# Reshaping a helical minibinder against a plant WD40-like protein

The starting design was an 80-residue minibinder with three helices, set against a putative transcription factor of the WD40-like family from rosids, possibly just one domain of it. Structures and effects alike came from computation, not from experiment.

Target sequence: MFQSLLLDSTGRFCLSGSSDSMIRLWDLGQQRCVHSYAVHTDSVWALASTPTFSHVYSGGRDLFLYLTDLTTRESLLLCQGEHPILQLALDDDSIWVATTDSSVNRWPAEGRNPQKIIQRGAVWGLLKHCGCR

Starting binder: HQRERYRRFLADFGEAKLTYMLLTARGKATMAIKIAFLFVVISAYKYQRAVDKGKSDEEQEEAFQVFKTDFDIFMRLANN

Modelled complex:
Amino acid sequence: MFQSLLLDSTGRFCLSGSSDSMIRLWDLGQQRCVHSYAVHTDSVWALASTPTFSHVYSGGRDLFLYLTDLTTRESLLLCQGEHPILQLALDDDSIWVATTDSSVNRWPAEGRNPQKIIQRGAVWGLLKHCGCR
Amino acid sequence: HQRERYRRFLADFGEAKLTYMLLTARGKATMAIKIAFLFVVISAYKYQRAVDKGKSDEEQEEAFQVFKTDFDIFMRLANN
Repeated sequence: MFQSLLLDSTGRFCLSGSSDSMIRLWDLGQQRCVHSYAVHTDSVWALASTPTFSHVYSGGRDLFLYLTDLTTRESLLLCQGEHPILQLALDDDSIWVATTDSSVNRWPAEGRNPQKIIQRGAVWGLLKHCGCR
Repeated sequence: HQRERYRRFLADFGEAKLTYMLLTARGKATMAIKIAFLFVVISAYKYQRAVDKGKSDEEQEEAFQVFKTDFDIFMRLANN
């Protein structure tokens, strides 16, 4: 079972993705769920957020990549893929998406047109050549 | 044995997830660390699927070794 969990920069708040399709924001200091976001229609396996928790990218079994503004609670469908999303990684101007077909794609920050798949053997090359960090 | 391998998988994958969560929260996850973790999750998924489908022991072992390779690379990057 895959479960996604993020911590904000203070360590006080976390976001969780659930097999019940909910994204939940938790206040760990008060030990309670502050808000639930009904964005997806199946398990949420992947989350990536800004350090201040202003927005969250989410993906999972329903093939959808969503961007949710955690303050306004509005969600934007960025893309529908062909494979469930296993994990997301956010950089300054794009999002990296790992899917069940073993592909890694880089999408622009707006998320509309996925970039070329990164192969497993390229990880060390990313250390030497990628400007994304 | 298959049960012992699966327990090791759960422990290693749990360690990787916790490590990654703390690094990202602290702003210390480099792009290399992020990409390495993407592959840890992919290979973990593949091994879990092989177990769930009752694949042969040889198939499960092969998938587990891919996970261990990805896990070891991630942990080396994360602990540097």

The binder's second helix lay across the target's strands, with Leu38 against Ala89, Ala98 and Val104, and Phe39 reaching from Val104 to the target's helix at Arg120 and Val123. The first helix covered the target's Phe2, Leu5 and Leu7, while the third met Arg120, Trp124 and Leu127. Each design was compared with the parent sequence, meaning the best one up to that point.

## 1. Leucine 38 to phenylalanine

Taken alone, leucine 38 to phenylalanine was predicted to bind far less tightly than the parent sequence. Leu38, midway along the second helix, had nestled among the target's Gln87, Leu88, Ala89, Ala98 and Val104. The variant could not be placed with confidence. Phenylalanine is hydrophobic too, so I suspect its larger, rigid ring did not fit.

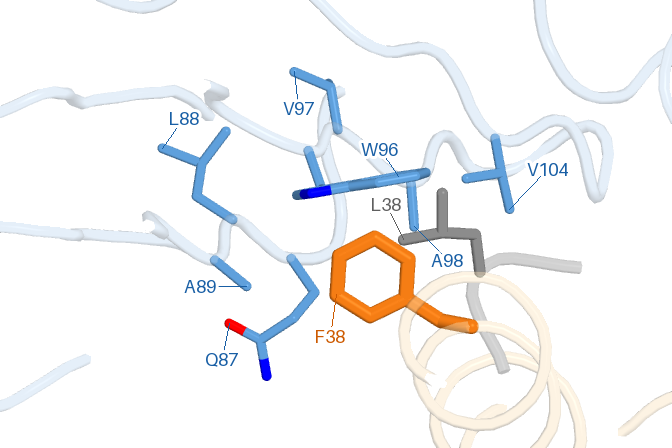
Leucine 38 to phenylalanine near the target's Gln87, Ala89 and Val104, with the old side chain gray, the new one orange and target residues blue. Here and below, any dashes link polar atoms that lie close in one sampled model; the text follows the consensus of the predictions, so the two can differ.

## 2. Methionine 31 to valine and tyrosine 45 to glutamine

Methionine 31 to valine with tyrosine 45 to glutamine came out in the prediction as much looser than the parent sequence. At opposite ends of the second helix, Met31 had rested on the target's Asp91 and Trp96, and Tyr45 on Phe2, Leu86 and Thr100. No reliable pose emerged. Both substitutions gave up nonpolar surface, but their effects could not be separated.

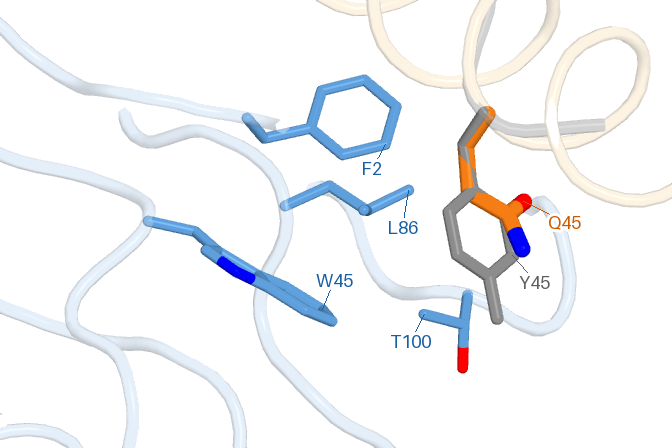
Tyrosine 45 to glutamine, overlaid on the parent's pose beside the target's Phe2, Leu86 and Thr100.

## 3. Leucine 22 to phenylalanine and alanine 25 to phenylalanine

The predicted effect of changing both leucine 22 and alanine 25 to phenylalanine was to leave binding about the same. In the first helix, Leu22 had only grazed the target's Leu7, and Phe22 made no persistent contact. Phe25 kept alanine's contact with Leu7 and spread onto Ser9, Thr10 and Gly11, a polar stretch that may have offered a ring little. The parent sequence stayed.

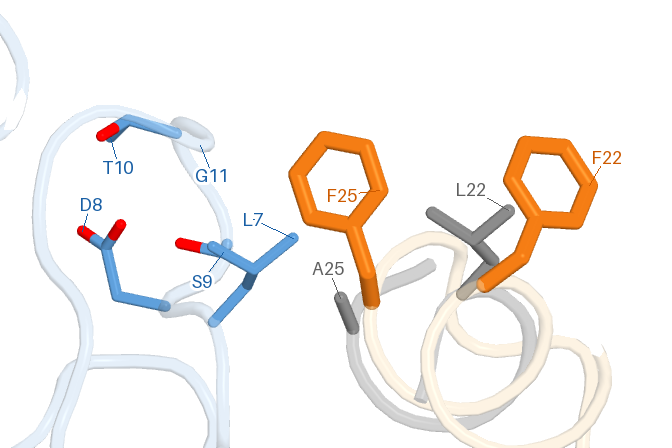
Leucine 22 and alanine 25, each to phenylalanine, with the target's Leu7 through Gly11.

## 4. Phenylalanine 39 to aspartate

Following phenylalanine 39 to aspartate, the binder was expected to bind much more weakly. The ring had spanned the target's Val104, Gln119, Arg120 and Val123, and without it the model found no convincing arrangement. Arg120 might seem a partner for a carboxylate, but the site probably needed a broad nonpolar group between the two valines.

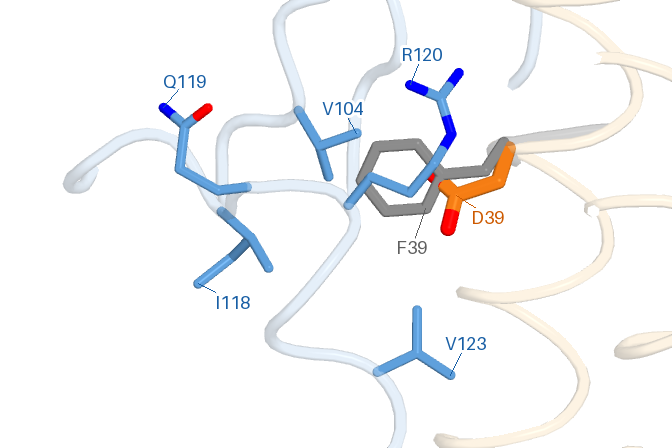
Phenylalanine 39 to aspartate, overlaid on the parent's pose near the target's Val104, Arg120 and Val123.

## 5. Leucine 38 to tyrosine and arginine 76 to lysine

The variant combining leucine 38 to tyrosine with arginine 76 to lysine looked, in the model, like a far worse binder than the parent sequence. Tyr38 kept the target's Gln87, Ala89 and Val104 and reached Trp96, but lost Leu88 and Ala98. Despite new contacts elsewhere, the binder's Ile35, Phe39 and Ile42 came off Trp96, Val104 and Ala98, respectively, as though the ring had propped up the helix. In the third helix, Lys76 lost arginine's faint touch on the target's Trp124. Given design 1, I suspect the tyrosine, though it was not tested alone.

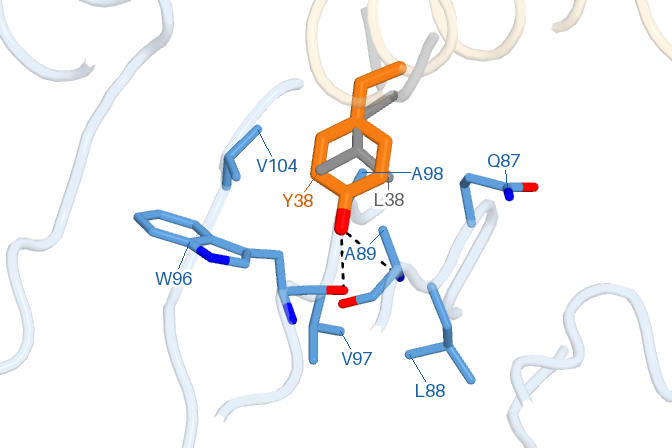
Leucine 38 to tyrosine among the target's Gln87, Ala89, Trp96, Ala98 and Val104.

## 6. Phenylalanine 39 to lysine

Phenylalanine 39 to lysine was computed to be strongly unfavorable. Lys39 held no lasting contact where the ring had covered the target's Val104, Gln119, Arg120 and Val123. Repulsion from Arg120 may have contributed, but since both charges fared badly, lost hydrophobic packing was the simpler explanation.

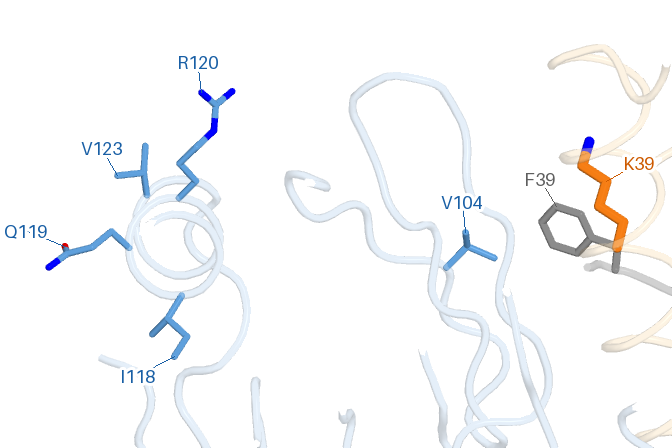
Phenylalanine 39 to lysine beside the target's Val104, Arg120 and Val123.

## 7. Leucine 10 to valine and methionine 21 to leucine

Together, leucine 10 to valine and methionine 21 to leucine were predicted to bind more tightly than the parent sequence. Both lay in the first helix. Leu10 had made no consistent contact, and Val10 just brushed the target's Met1. Leu21 kept methionine's contacts with the target's Leu5 and Leu7 and added Leu6. The binder's Ala44 and Gln48 also settled onto Phe2, and Ala36 onto Trp124. A branched, less flexible side chain plausibly suited that leucine-rich strand, but neither substitution could be credited alone. Both were carried forward.

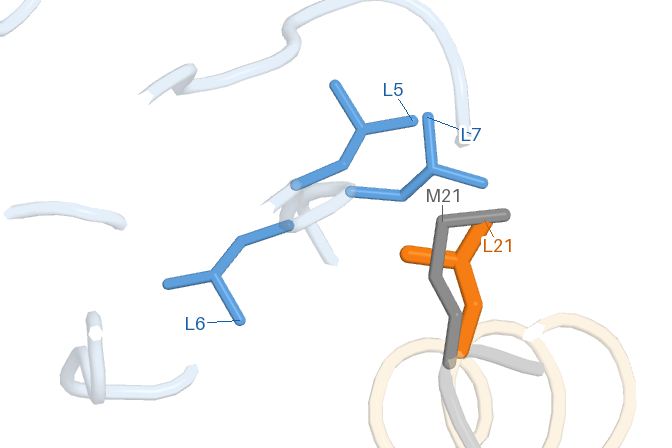
Methionine 21 to leucine against the target's Leu5, Leu6 and Leu7.

## 8. Methionine 31 to phenylalanine

Methionine 31 to phenylalanine was modelled as tighter than the parent sequence. The ring lay on the same target residues as methionine, Asp91 and Trp96. Nearby, the binder's Lys34 gained a salt bridge to Asp91 and Leu38 reached Trp96, although Ala36 left Trp124. An aromatic face against tryptophan may have seated this end of the helix better. This design became the parent sequence.

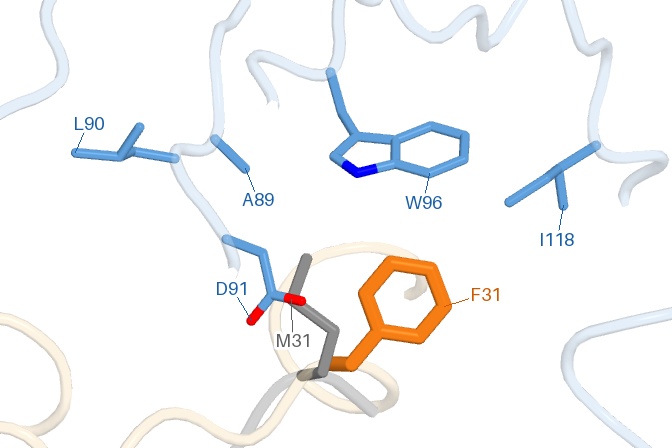
Methionine 31 to phenylalanine beside the target's Asp91 and Trp96.

## 9. Asparagine 80 to glutamine

The computed effect of asparagine 80 to glutamine was essentially no change in binding. The binder's last residue had skimmed the target's Cys130, and the longer amide skimmed Gly131 as well. Such glancing contacts at a chain end presumably counted for little, and the substitution was not kept.

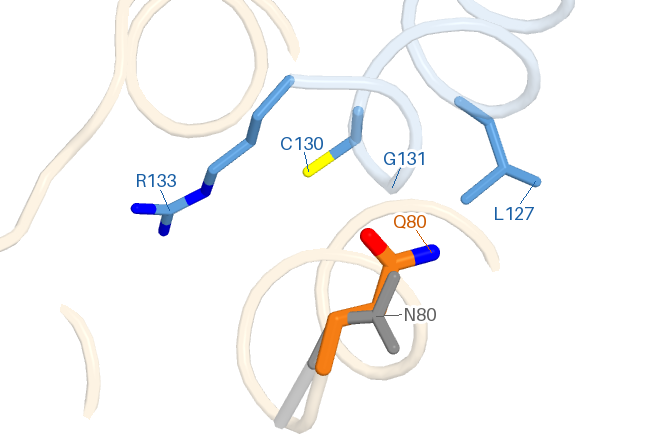
Asparagine 80 to glutamine near the target's Cys130 and Gly131.

## 10. Isoleucine 35 to methionine

After isoleucine 35 to methionine, the binder was expected to bind about as strongly as before. Ile35, in the second helix, had touched the target's Trp96 and Ile118, whereas Met35 kept only Trp96. Elsewhere, the binder's Lys17 gained a hydrogen bond to the backbone of the target's Met1. Either hydrophobic side chain seemed to serve, and isoleucine stayed.

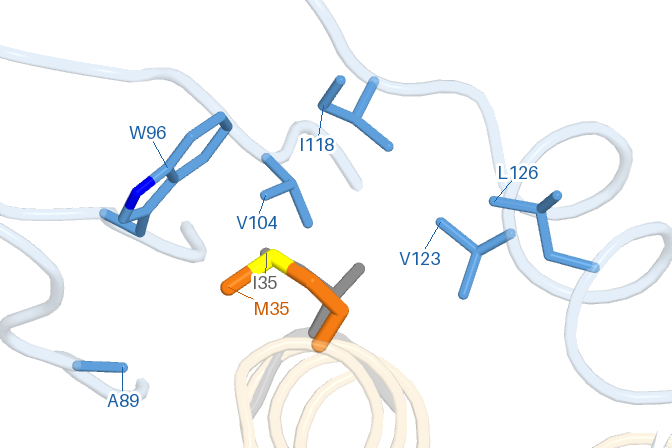
Isoleucine 35 to methionine with the target's Trp96 and Ile118.

## 11. Isoleucine 42 to tyrosine

The isoleucine 42 to tyrosine variant looked computationally like a much poorer binder than the parent sequence. Ile42, one turn beyond Leu38, had sat against the target's Ala98 and Ser102. With tyrosine there was no trustworthy pose. Lying so close to the target's small side chains probably left no room for a ring.

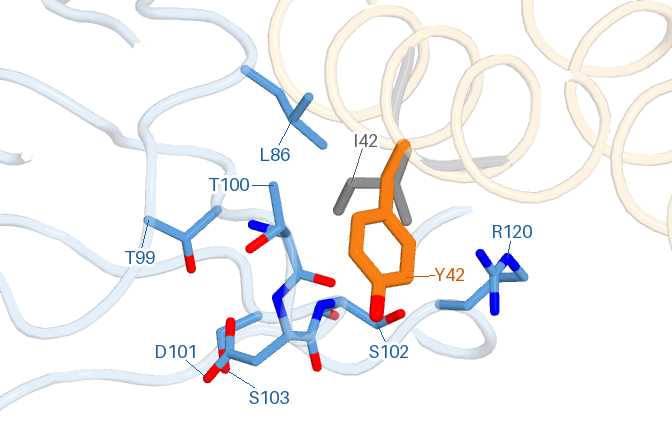
Tyrosine in place of isoleucine 42, overlaid on the parent's pose near the target's Thr100 and Ser102.

## 12. Phenylalanine 39 to aspartate

On the updated parent sequence, phenylalanine 39 to aspartate was again computed to be very unfavorable. Phe39 had by now contacted the target's Ile118 as well as its original partners, but Asp39 merely grazed Leu127. The binder shifted, with Lys34, Ile35 and Leu38 losing their packing on the target's Asp91, Trp96 and Leu88, respectively. The ring appeared to hold the whole helix in position.

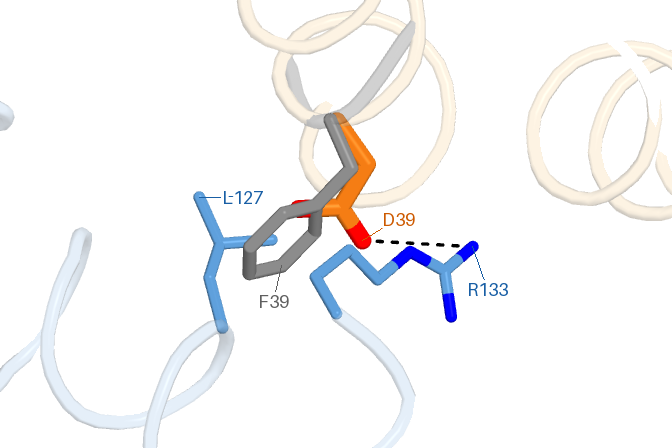
Phenylalanine 39 to aspartate near the target's Leu127 and Arg133, with the parent binder overlaid on the variant's pose.

## 13. Lysine 46 to asparagine

By itself, lysine 46 to asparagine was predicted to bind more tightly than the parent sequence. Late in the second helix, the parent's Lys46 had hydrogen-bonded to the backbone of the target's Thr100, while Asn46 bonded to Ser102. Lysine had also reached Ser102 in the starting design, so the partner alone did not explain the gain. A short, neutral amide may simply have made the bond at less cost in flexibility and desolvation. Asn46 was carried forward.

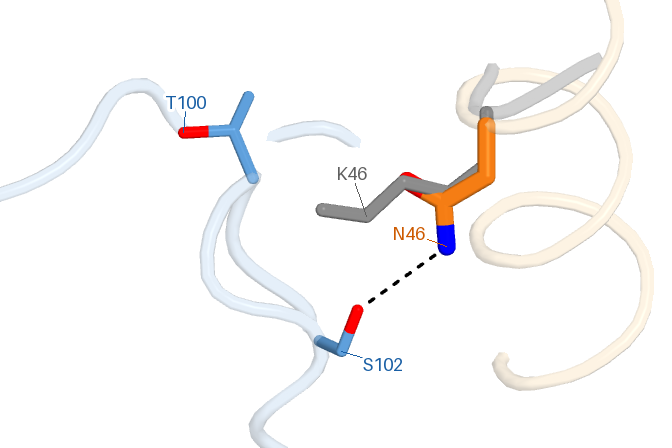
Lysine 46 to asparagine beside the target's Thr100 and Ser102.

## 14. Arginine 76 to lysine

Arginine 76 to lysine was predicted to be all but indistinguishable from the parent sequence. Lys76 still leaned on the target's Leu127 but lacked arginine's hydrogen bond to the backbone of Arg133. That bond, at the target's very end, seemed dispensable, which also pointed toward Tyr38 as the problem in design 5. Arginine stayed.

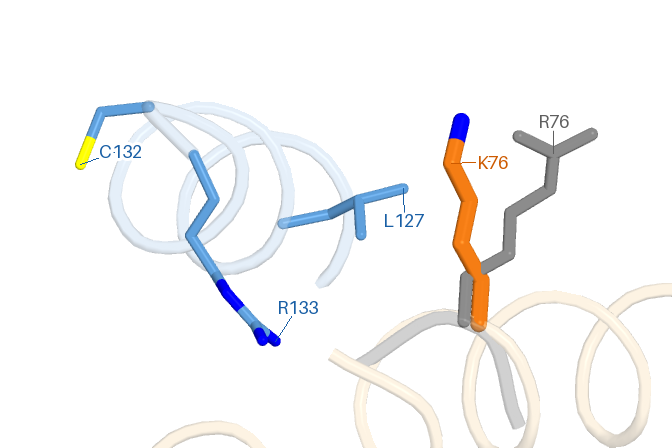
Arginine 76 to lysine with the target's Leu127 and Arg133.

## 15. Alanine 25 to glutamine

Alanine 25 to glutamine was predicted to make binding neither stronger nor weaker. Gln25 kept the contact with the target's Leu7 and added hydrogen bonds to the backbone of Asp8 and Ser9. On that loop, they may only have replaced bonds to water. The parent sequence was retained.

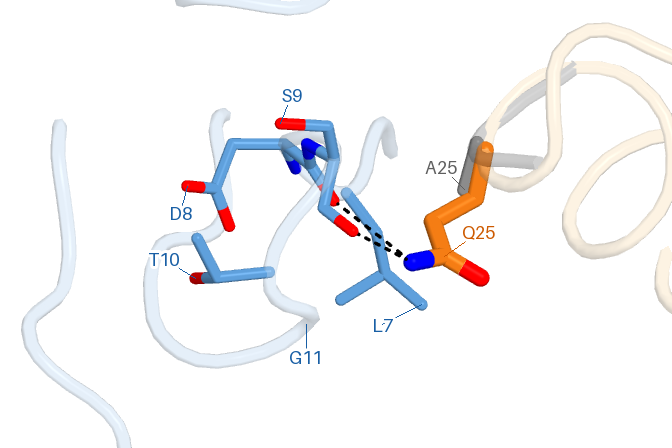
Alanine 25 to glutamine beside the target's Leu7, Asp8 and Ser9.

## 16. Aspartate 70 to asparagine

Following aspartate 70 to asparagine, the binder was modelled to bind about as strongly as before. Asp70, in the third helix, had formed a salt bridge with the target's Arg120, whereas Asn70 had no stable partner. The binder's Phe39 gained Leu126, while Ala32, Lys34 and Leu38 lost some packing. The bridge apparently contributed little overall, and the substitution was not adopted.

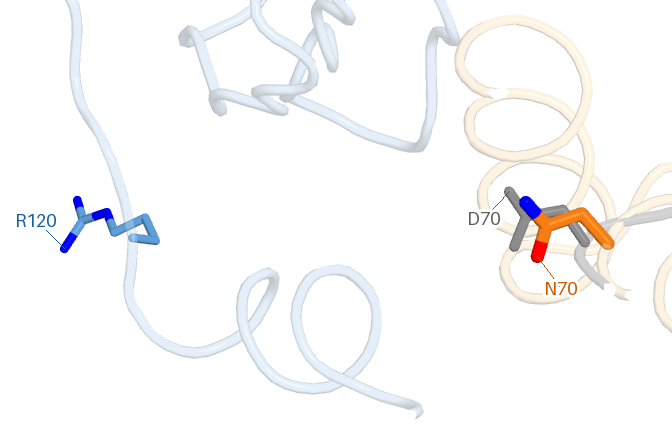
Aspartate 70 to asparagine near the target's Arg120.

## What this target wants from a binder

The best sequence was design 13, carrying leucine 10 to valine, methionine 21 to leucine, methionine 31 to phenylalanine and lysine 46 to asparagine. It was predicted to bind far better than the start, with a confidently modelled interface.

Final binder: HQRERYRRFVADFGEAKLTYLLLTARGKATFAIKIAFLFVVISAYNYQRAVDKGKSDEEQEEAFQVFKTDFDIFMRLANN

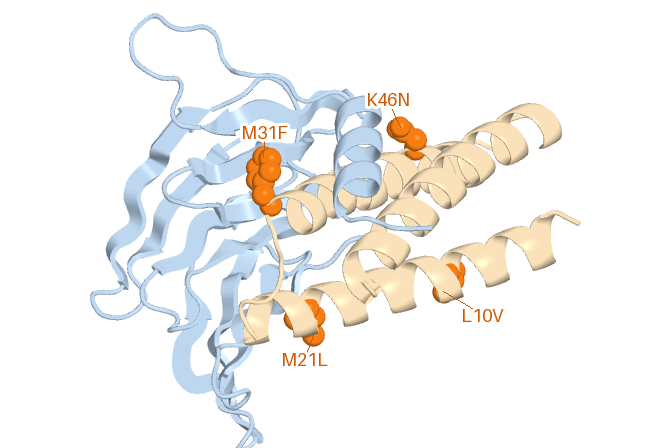
The final complex, with the target pale blue, the binder pale orange and side chains that differ from the start as orange spheres.

The predictions favored a closely fitted hydrophobic face on the binder's second helix: aliphatic Leu38 and Ile42 over the target's strands, Phe39 between its Val104 and Val123, and Phe31 against its Trp96. Around these, they favored a short amide at binder position 46 and, tested only as a pair, Leu21 with Val10. The binder's Tyr45 stayed on the target's Phe2 and Leu86, though its contribution was never isolated.

Binder positions 25, 35, 70, 76 and 80 tolerated the substitutions tried, and extra contacts at the rim brought no predicted gain. What the predictions argued against most clearly was an aromatic ring at binder position 38 or 42, or a charge of either sign at 39.